# Refining a minibinder against a marine solute-binding protein

The target is a solute-binding protein family 3/N-terminal domain-containing protein from a marine metagenome, possibly just one domain of it. The binder is a 66-residue minibinder.

Target sequence: MSVECEWVTQDWDGIIPALLQGKYDIIIAGMSITEERKEKVNFTNGYMNDGARFWTLNGSGLEGLSVDKFTGGVNKVNMNNASGKEQAAIGQLIAAFEGKTICVQSSTTHANFASQYMSGNSVVKFYQTVDDHNLDLIAGRCDAVLSDVASAIDFMETDQGSGAVFTGPTFSGGPWGDGVGGAVRKEDTDILDMWNKAIAEMAADGTTAEITKKWFGRDMSM

Starting binder sequence: MKRIKEIIIEPLPNNRVLVTLEFEDDGRIINILGILNPVESELLIERLSVLMKDSDGVEIKIKRRH

The two are predicted to dock like this:
Amino acid sequence: MSVECEWVTQDWDGIIPALLQGKYDIIIAGMSITEERKEKVNFTNGYMNDGARFWTLNGSGLEGLSVDKFTGGVNKVNMNNASGKEQAAIGQLIAAFEGKTICVQSSTTHANFASQYMSGNSVVKFYQTVDDHNLDLIAGRCDAVLSDVASAIDFMETDQGSGAVFTGPTFSGGPWGDGVGGAVRKEDTDILDMWNKAIAEMAADGTTAEITKKWFGRDMSM
Amino acid sequence: MKRIKEIIIEPLPNNRVLVTLEFEDDGRIINILGILNPVESELLIERLSVLMKDSDGVEIKIKRRH
């Protein structure tokens, strides 16, 4: 072997370890607040509902998968209190992916959901970066991606991603946790308190709602 | 006294940036890592504006890595 490739980037898998080791004191990266992550770190108060959603390419045959028909037009599902009707619709959505390749970023809430609920009937592929699974969707090596809505919108607005479309509802709660927050070491309560005061002020004066509405077309504040 | 001491910005694919930022609060250096798309960038800028509201000013040194 005459070639060894190294990259000098901060990958997703390493950001919580880097925080714990003291390289950083707070991480702002669209990180979902989950019980699993709270075992290792603290979070600021949630400042944004990012949501998660499947997406695919136009022409894949997976576009237009709708829980709307089964739930009467519901475009959002909160997994913490999904009705029996919503649960049945989610089951039908998952069944529609039977035999399909579903691509997710490793060490994310999306990977947890796909591993736990879809690996029995779908091929679940794990990627170190969002960019890698987006490229594999375009290349046809993924049939669909499950990720946060914000990341998907960002890709869809590029030339490369212009053929990608959402399918199914926006998910929140359950495996996806309680919104997005900044990650802080458990002992650094002073950093946490300082950041939470700023978040609360922005929520109270409507700044967070205005910014999320500007970029997502809807208020995604908490 | 609150200051922004240093910002390092590295481009990432898909309209994102990796930011490392030193924020000083009463002599304590707080190292912020950002993996930011446009919405997170605006939220961070406004959050820093709130934190800096009563500060003596801002000293910023911007570096770009290749």
């Amino acid at each position: 072997m005459s070639v060894e490739c190294e990259w000098v980037t901060q990958d997703w898998d390493g950001i919580i370890p880097a925080l714990l080791q003291g390289k950083y004191d707070i991480i702002i990266a669209g990180m979902s607040i989950t019980e699993e992550r709270k075992e290792k770190v603290n979070f600021t108060n949630g400042y944004m509902n990012d949501g998660a959603r499947f997406w695919t390419l136009n022409g894949s045959g997976l576009e237009g998968l709708s829980v709307d028909k089964f739930t009467g037009g519901v475009n959002k599902v909160n997994m913490n209190n999904a009705s029996g009707k919503e649960q049945a619709a989610i089951g039908q959505l998952i069944a529609a992916f039977e035999g399909k390749t579903i691509c997710v970023q490793s060490s994310t809430t999306h990977a947890n959901f796909a591993s736990q609920y879809m690996s029995g009937n779908s091929v679940v592929k794990f990627y170190q970066t969002v960019d890698d699974h987006n490229l594999d969707l375009i290349a046809g090596r993924c049939d669909a991606v499950l990720s946060d809505v914000a990341s998907a919108i960002d890709f869809m607005e590029t030339d490369q991603g212009s053929g990608a479309v959402f399918t199914g509802p926006t998910f929140s709660g359950g495996p996806w946790g309680d919104g997005v927050g900044g990650a802080v070491r458990k002992e650094d309560t002073d950093i946490l308190d300082m950041w939470n005061k700023a978040i609360a002020e922005m929520a109270a004066d409507g700044t967070t709602a205005e910014i999320t509405k500007k970029w997502f077309g809807r208020d995604m504040s908490m | 006294m609150k200051r922004i001491k240093e910002i390092i910005i590295e481009p990432l694919p898909n309209n994102r940036v990796l930011v490392t930022l030193e924020f000083e609060d009463d002599g304590r250096i707080i190292n912020i890592l950002g993996i930011l798309n446009p919405v997170e960038s605006e939220l961070l800028i406004e959050r820093l504006s709130v934190l800096m509201k009563d500060s003596d000013g801002v000293e910023i040194k911007i570096k770009r890595r290749h």

The site has two parts. The target's I26, I27 and I28 form a strand that pairs with the binder's third strand. Beside it lies a largely nonpolar surface, including the target's Y47, M48, M194, W195, A198, M202, I211 and W215, against which the binder's helix rests. Charged target residues such as D190, E201 and K214 line the rim.

All structures and binding effects here are model predictions, not experimental observations. Swaps always refer to binder residues, and each trial is compared with the parent, the best design so far.

## Trial 1: I32S, E40H, E46F and L51M

Together, I32S, E40H, E46F and L51M are predicted to be strongly deleterious. The variant cannot be placed reliably on the target, so only the parent's contacts offer clues. There, strand residue I32 touches the target's I26 and W195, while E40, E46 and L51 all face the target from the helix, E40 hydrogen-bonding to its G30 backbone and Y47. Serine removes nonpolar bulk and histidine changes the hydrogen-bond geometry, but no single swap can be blamed.

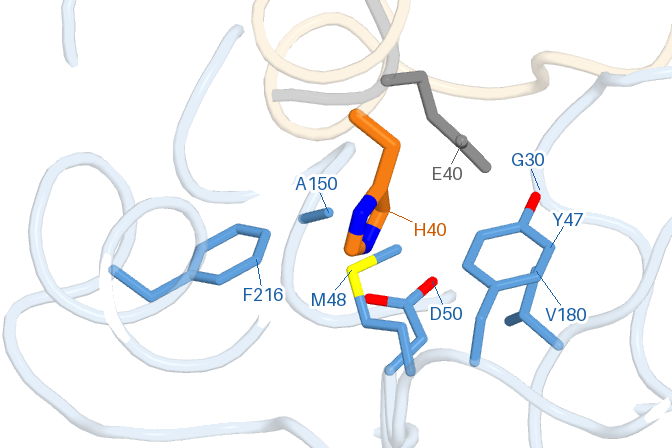
E40H near target G30, Y47 and M48, with the variant laid onto the earlier design's pose, the old side chain gray, the new one orange and target residues blue. These views use one predicted model apiece and draw its polar contacts as dashes; the discussion ignores those that don't recur across predictions.

## Trial 2: N14K, F23M, I35V and K53M

The set N14K, F23M, I35V and K53M is also predicted to be strongly deleterious, again without a trustworthy pose. Lysine replaces a loop asparagine that hydrogen-bonds to the target's D131. F23M and I35V reduce the strand side chains that meet its M194 and A29, and methionine at 53 cannot form the salt bridge to its E201. These changes may add up. The starting design remains the parent.

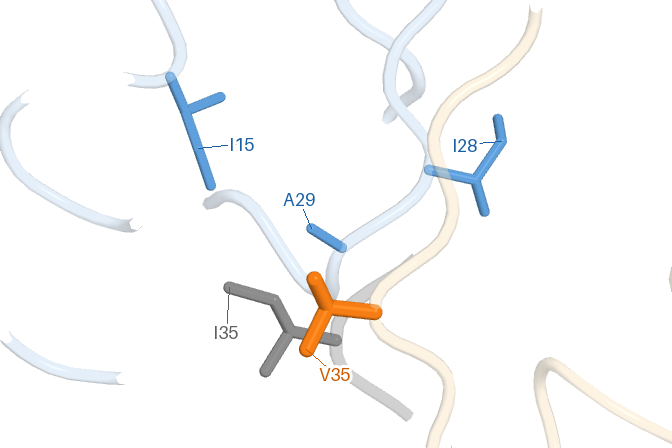
I35V with target I15, I28 and A29.

## Trial 3: R47L

R47L is predicted to be beneficial. In the helix, the binder's arginine lies against the target's W195 and M202 with no salt bridge to satisfy its charge. Leucine keeps those neighbors and also reaches the target's A198 and I199. The likely lesson is that this nonpolar pocket suits an uncharged side chain. The gain comes even though the binder's E40 loses contact with the target's Y47 and M48. R47L is carried forward.

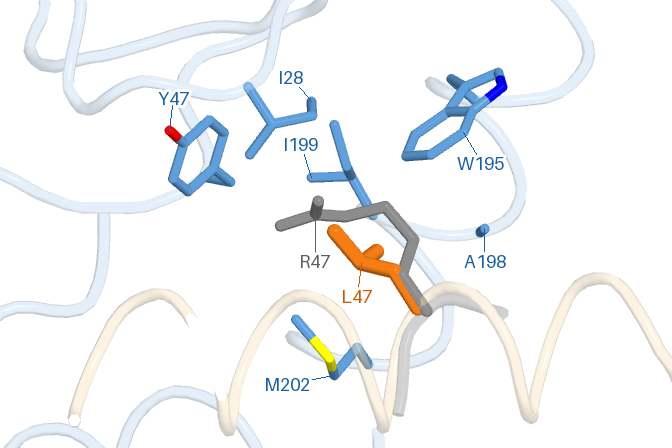
R47L among target W195, A198, I199 and M202.

## Trial 4: L36K and K53R

Paired, L36K and K53R are predicted to be beneficial. Loop residue 36 gives up its contact with the target's I28, which the binder's I32 now touches. On the helix, arginine preserves the salt bridge to the target's E201, and its broad guanidinium group may engage the carboxylate more readily than lysine does. The contacts do not show which swap helps. Both join the parent.

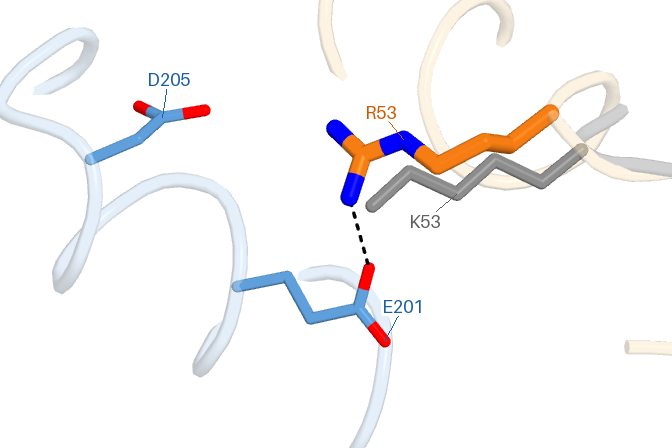
K53R beside target E201 and D205.

## Trial 5: N14H

The prediction for N14H is neutral. The hydrogen bond from this loop to the target's D131 disappeared in the previous trial, and neither asparagine nor histidine makes a lasting contact now. With little to gain or lose here, the parent keeps N14.

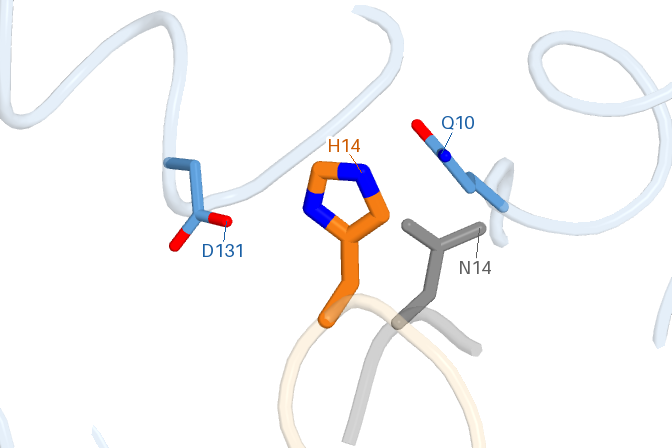
N14H with target Q10 and D131.

## Trial 6: E46A

E46A is likewise predicted to be neutral. The helix glutamate lies along the target's T207 and I211, whereas alanine touches its M202. The carboxylate has no salt bridge or hydrogen bond to the target, which may be why it is dispensable. The swap is not kept.

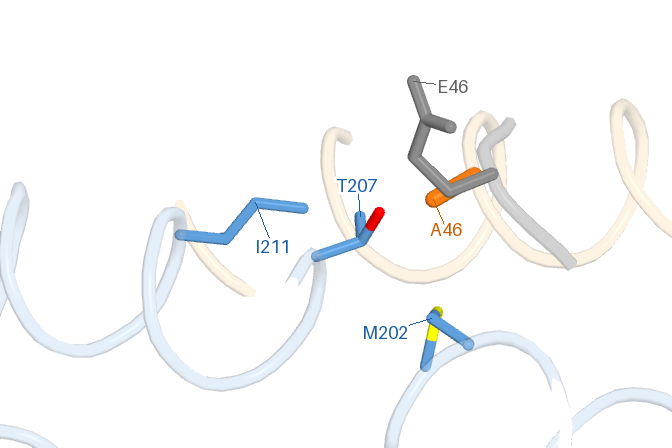
E46A near target M202, T207 and I211.

## Trial 7: P13R, G34A, V39P and R65K

The combination of P13R, G34A, V39P and R65K is predicted to be beneficial. Positions 13 and 65 have no persistent target contact before or after. In the pairing strand, alanine adds a methyl group against the target's I28, which glycine only grazes. Proline at 39 retains valine's contacts with the target's M48, W215 and F216, though not A150. Proline often suits the first turn of a helix and may steady this one, but its contribution is not isolated. All four swaps are carried forward.

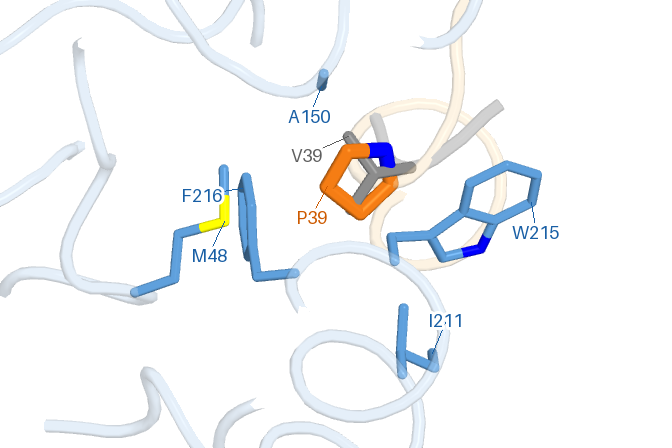
V39P with target M48, A150, W215 and F216.

## Trial 8: L47V

Shortening the pocket residue with L47V is predicted to be neutral. Valine no longer reaches the target's I199 but still meets its W195, A198 and M202. Since leucine improves on arginine and valine does about as well, nonpolar character seems to matter more here than exact size. L47 stays.

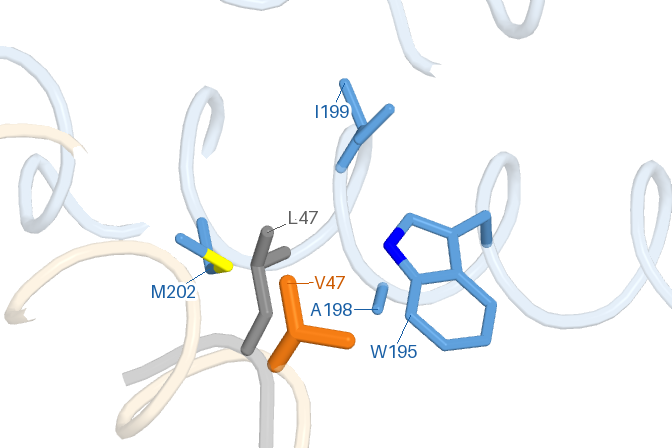
L47V among target W195, A198, I199 and M202.

## Trial 9: N14D, P39N, E42D and L47E

N14D, P39N, E42D and L47E are jointly predicted to be strongly deleterious, and no dependable pose emerges. Glutamate at 47 would put a charge back into the nonpolar pocket, a plausible cause. However, asparagine also replaces the proline next to the target's aromatic rings, and aspartate shortens a side chain that bridges to its K214 and hydrogen-bonds to its W215. Position 14 has no contact to lose. None of the swaps is retained.

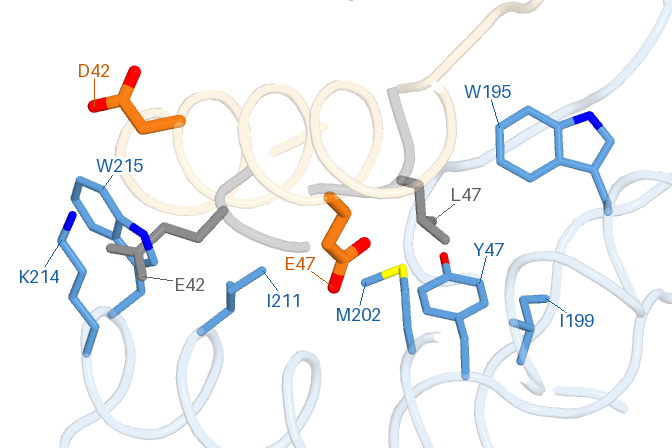
L47E and E42D with target W195, I199, M202, K214 and W215.

## Trial 10: L43D and E46K

For L43D with E46K, the predicted effect is strongly deleterious. The binder's L43 sits in the middle of the helix interface, surrounded by the target's Y47, M48, M202, T208 and I211. Aspartate keeps only Y47 and M48, and burying its charge is probably costly. Lysine at 46 retains the target's M202 but loses T207, and the binder's E40 ends up near the like-charged target D148. L43D is the likelier culprit, although it is not tested alone. The parent is unchanged.

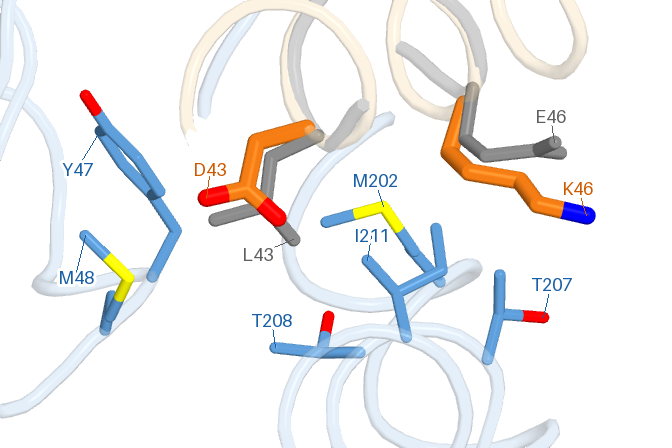
L43D and E46K with target Y47, M48, M202, T207, T208 and I211.

## Trial 11: F23V and L33F

Combining F23V with L33F is predicted to be strongly deleterious. Valine in the second strand falls short of the target's M194, which phenylalanine touches. At 33, the new ring keeps leucine's contacts with the target's I15 and Y24, and the backbone still pairs with its I26 and I28. The lost M194 contact or strain from the larger ring could contribute, but the contacts hardly explain so large a drop. Both swaps are discarded.

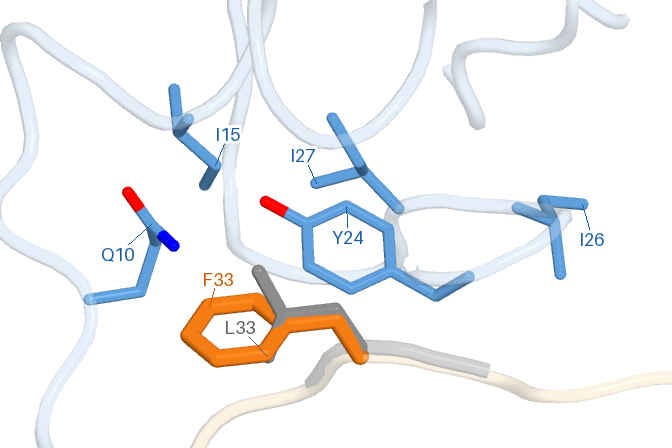
L33F near target I15, Y24 and I26.

## Trial 12: R16N, E40D, E46A and R53L

R16N, E40D, E46A and R53L give a variant predicted to be strongly deleterious. Aspartate at 40, shorter by a methylene, loses the hydrogen bonds to the target's G30 backbone and Y47. Leucine at 53 gives up the salt bridge to its E201. Since R16 only brushes the target and E46A was neutral alone in an earlier parent, suspicion falls on those lost polar interactions. The parent stands.

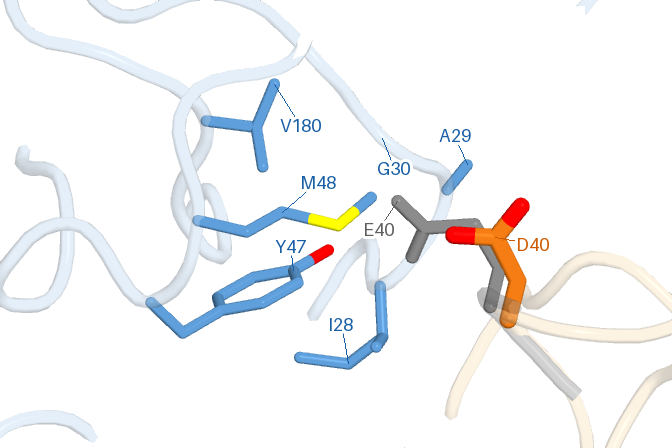
E40D with target A29, G30, Y47 and M48.

## Trial 13: A34G

A34G, which reverses a swap from trial 7, is predicted to be neutral. Glycine loses most of the contact with the target's I28, while the binder's L44 picks up that residue. The methyl group therefore seems unlikely to account for the earlier gain by itself. A34 remains in the parent.

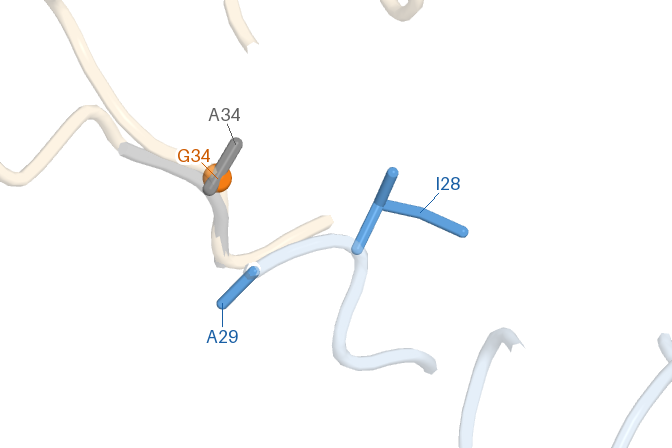
A34G beside target I28 and A29.

## Trial 14: R28Y and I35P

The pair R28Y and I35P is predicted to be deleterious. In the third strand, tyrosine reduces the salt bridge with the target's D190 to a hydrogen bond. Proline at 35 still touches the target's A29, but it lacks a backbone NH and generally fits strands poorly. Either could explain the decline, which new salt bridges to the target's D205 and K197 do not offset. Neither swap is kept.

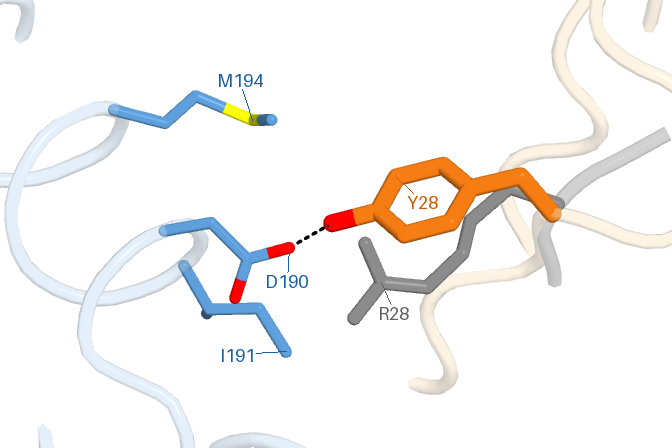
R28Y with target D190, I191 and M194.

## Trial 15: F23W, R28F, E40D and R53D

Taken together, F23W, R28F, E40D and R53D are predicted to be strongly deleterious. Both new aromatic rings touch the target's M194, but the salt bridges to its D190 and E201 vanish, and D40 again misses the hydrogen bonds to its G30 and Y47. Extra aromatic surface apparently does not make up for these losses, whose separate costs are unknown. The variant is set aside.

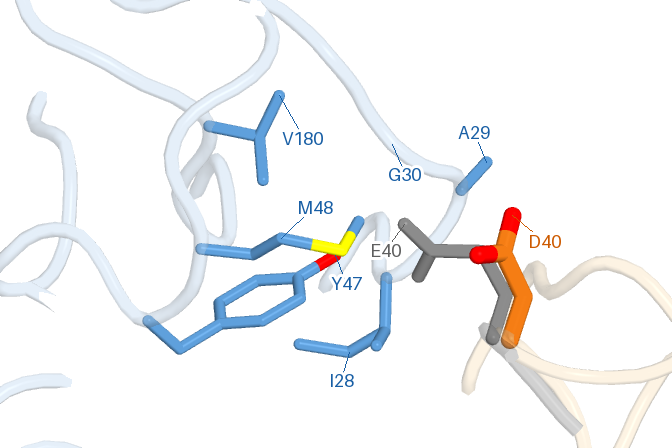
E40D near target A29, G30, Y47 and M48.

## Trial 16: N37E

On its own, N37E is predicted to be deleterious. In the loop before the helix, asparagine hydrogen-bonds to the target's D154, whereas glutamate makes no stable contact. An amide can donate a hydrogen bond to aspartate, while another carboxylate would be repelled, which probably explains the result. N37 is retained.

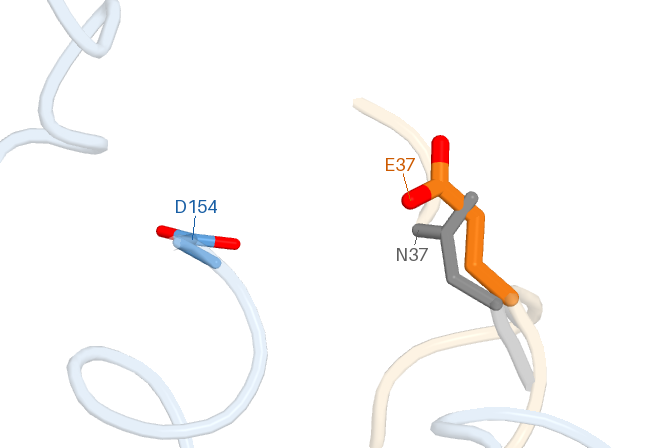
N37E and target D154.

## Trial 17: E46L

The prediction for E46L is deleterious. Leucine keeps the contact with the target's T207 and trades its M202 for I211. Because alanine was tolerated here, loss of charge alone is an unlikely explanation. A branched side chain may fit this spot less well, though the contacts give no clear reason. The parent keeps E46.

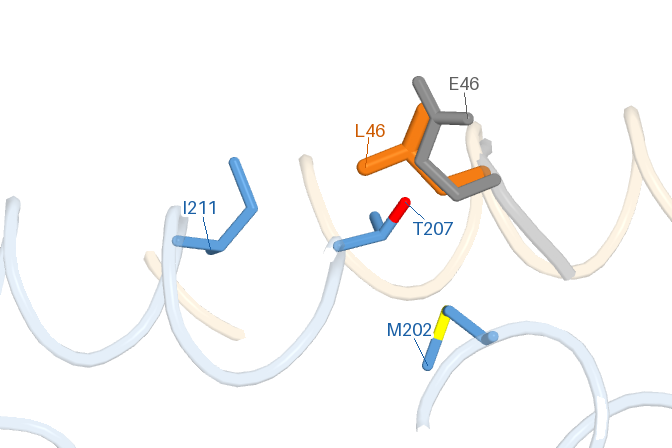
E46L with target M202, T207 and I211.

## Trial 18: R28I, I30V, L33N and L48F

R28I, I30V, L33N and L48F are collectively predicted to be strongly deleterious, leaving the binder's placement uncertain. Along the pairing strand, the swaps remove the charge facing the target's D190, trim a side chain against its I191 and M194, and put a polar amide beside its I15 and Y24. Phenylalanine also adds bulk at a helix position that only skims the target's W195. The causes cannot be separated, and the swaps are dropped.

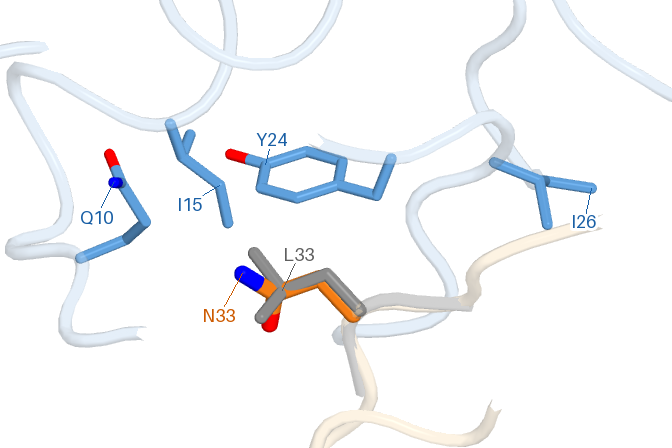
L33N with target I15, Y24 and I26.

## The final design

The best design is the one from trial 7, carrying P13R, G34A, L36K, V39P, R47L, K53R and R65K. Its modelled interface is confident, and the swaps together are predicted to be strongly beneficial relative to the start.

Final binder sequence: MKRIKEIIIEPLRNNRVLVTLEFEDDGRIINILAIKNPPESELLIELLSVLMRDSDGVEIKIKRKH

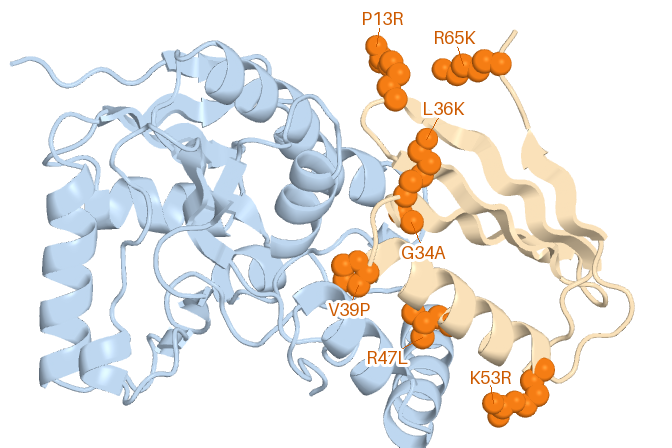
The final complex, with the target pale blue, the binder pale orange and the side chains that differ from the start as orange spheres.

## What this target wants

The predictions favor a binder that pairs a strand with the target's D25 to I28 and lays a nonpolar helix face beside it. The clearest preference is at binder position 47, where leucine or valine suits the pocket around the target's W195, A198 and M202. The modelled core also uses L43 and L51 on the helix, F23, I30, I32 and L33 on the strands, and P39 against the target's W215 and F216.

Around that core, the predictions favor matched polar partners: binder N37 for target D154, a full-length glutamate at 40 for G30 and Y47, E42 for K214, and positive side chains at 28 and 53 for D190 and E201. Only N37 is tested alone, so the rest are less certain.

They disfavor charge at binder positions 43 and 47, glutamate at 37 and leucine at 46. Histidine at 14, glycine at 34 and alanine at 46 are each predicted to make little difference.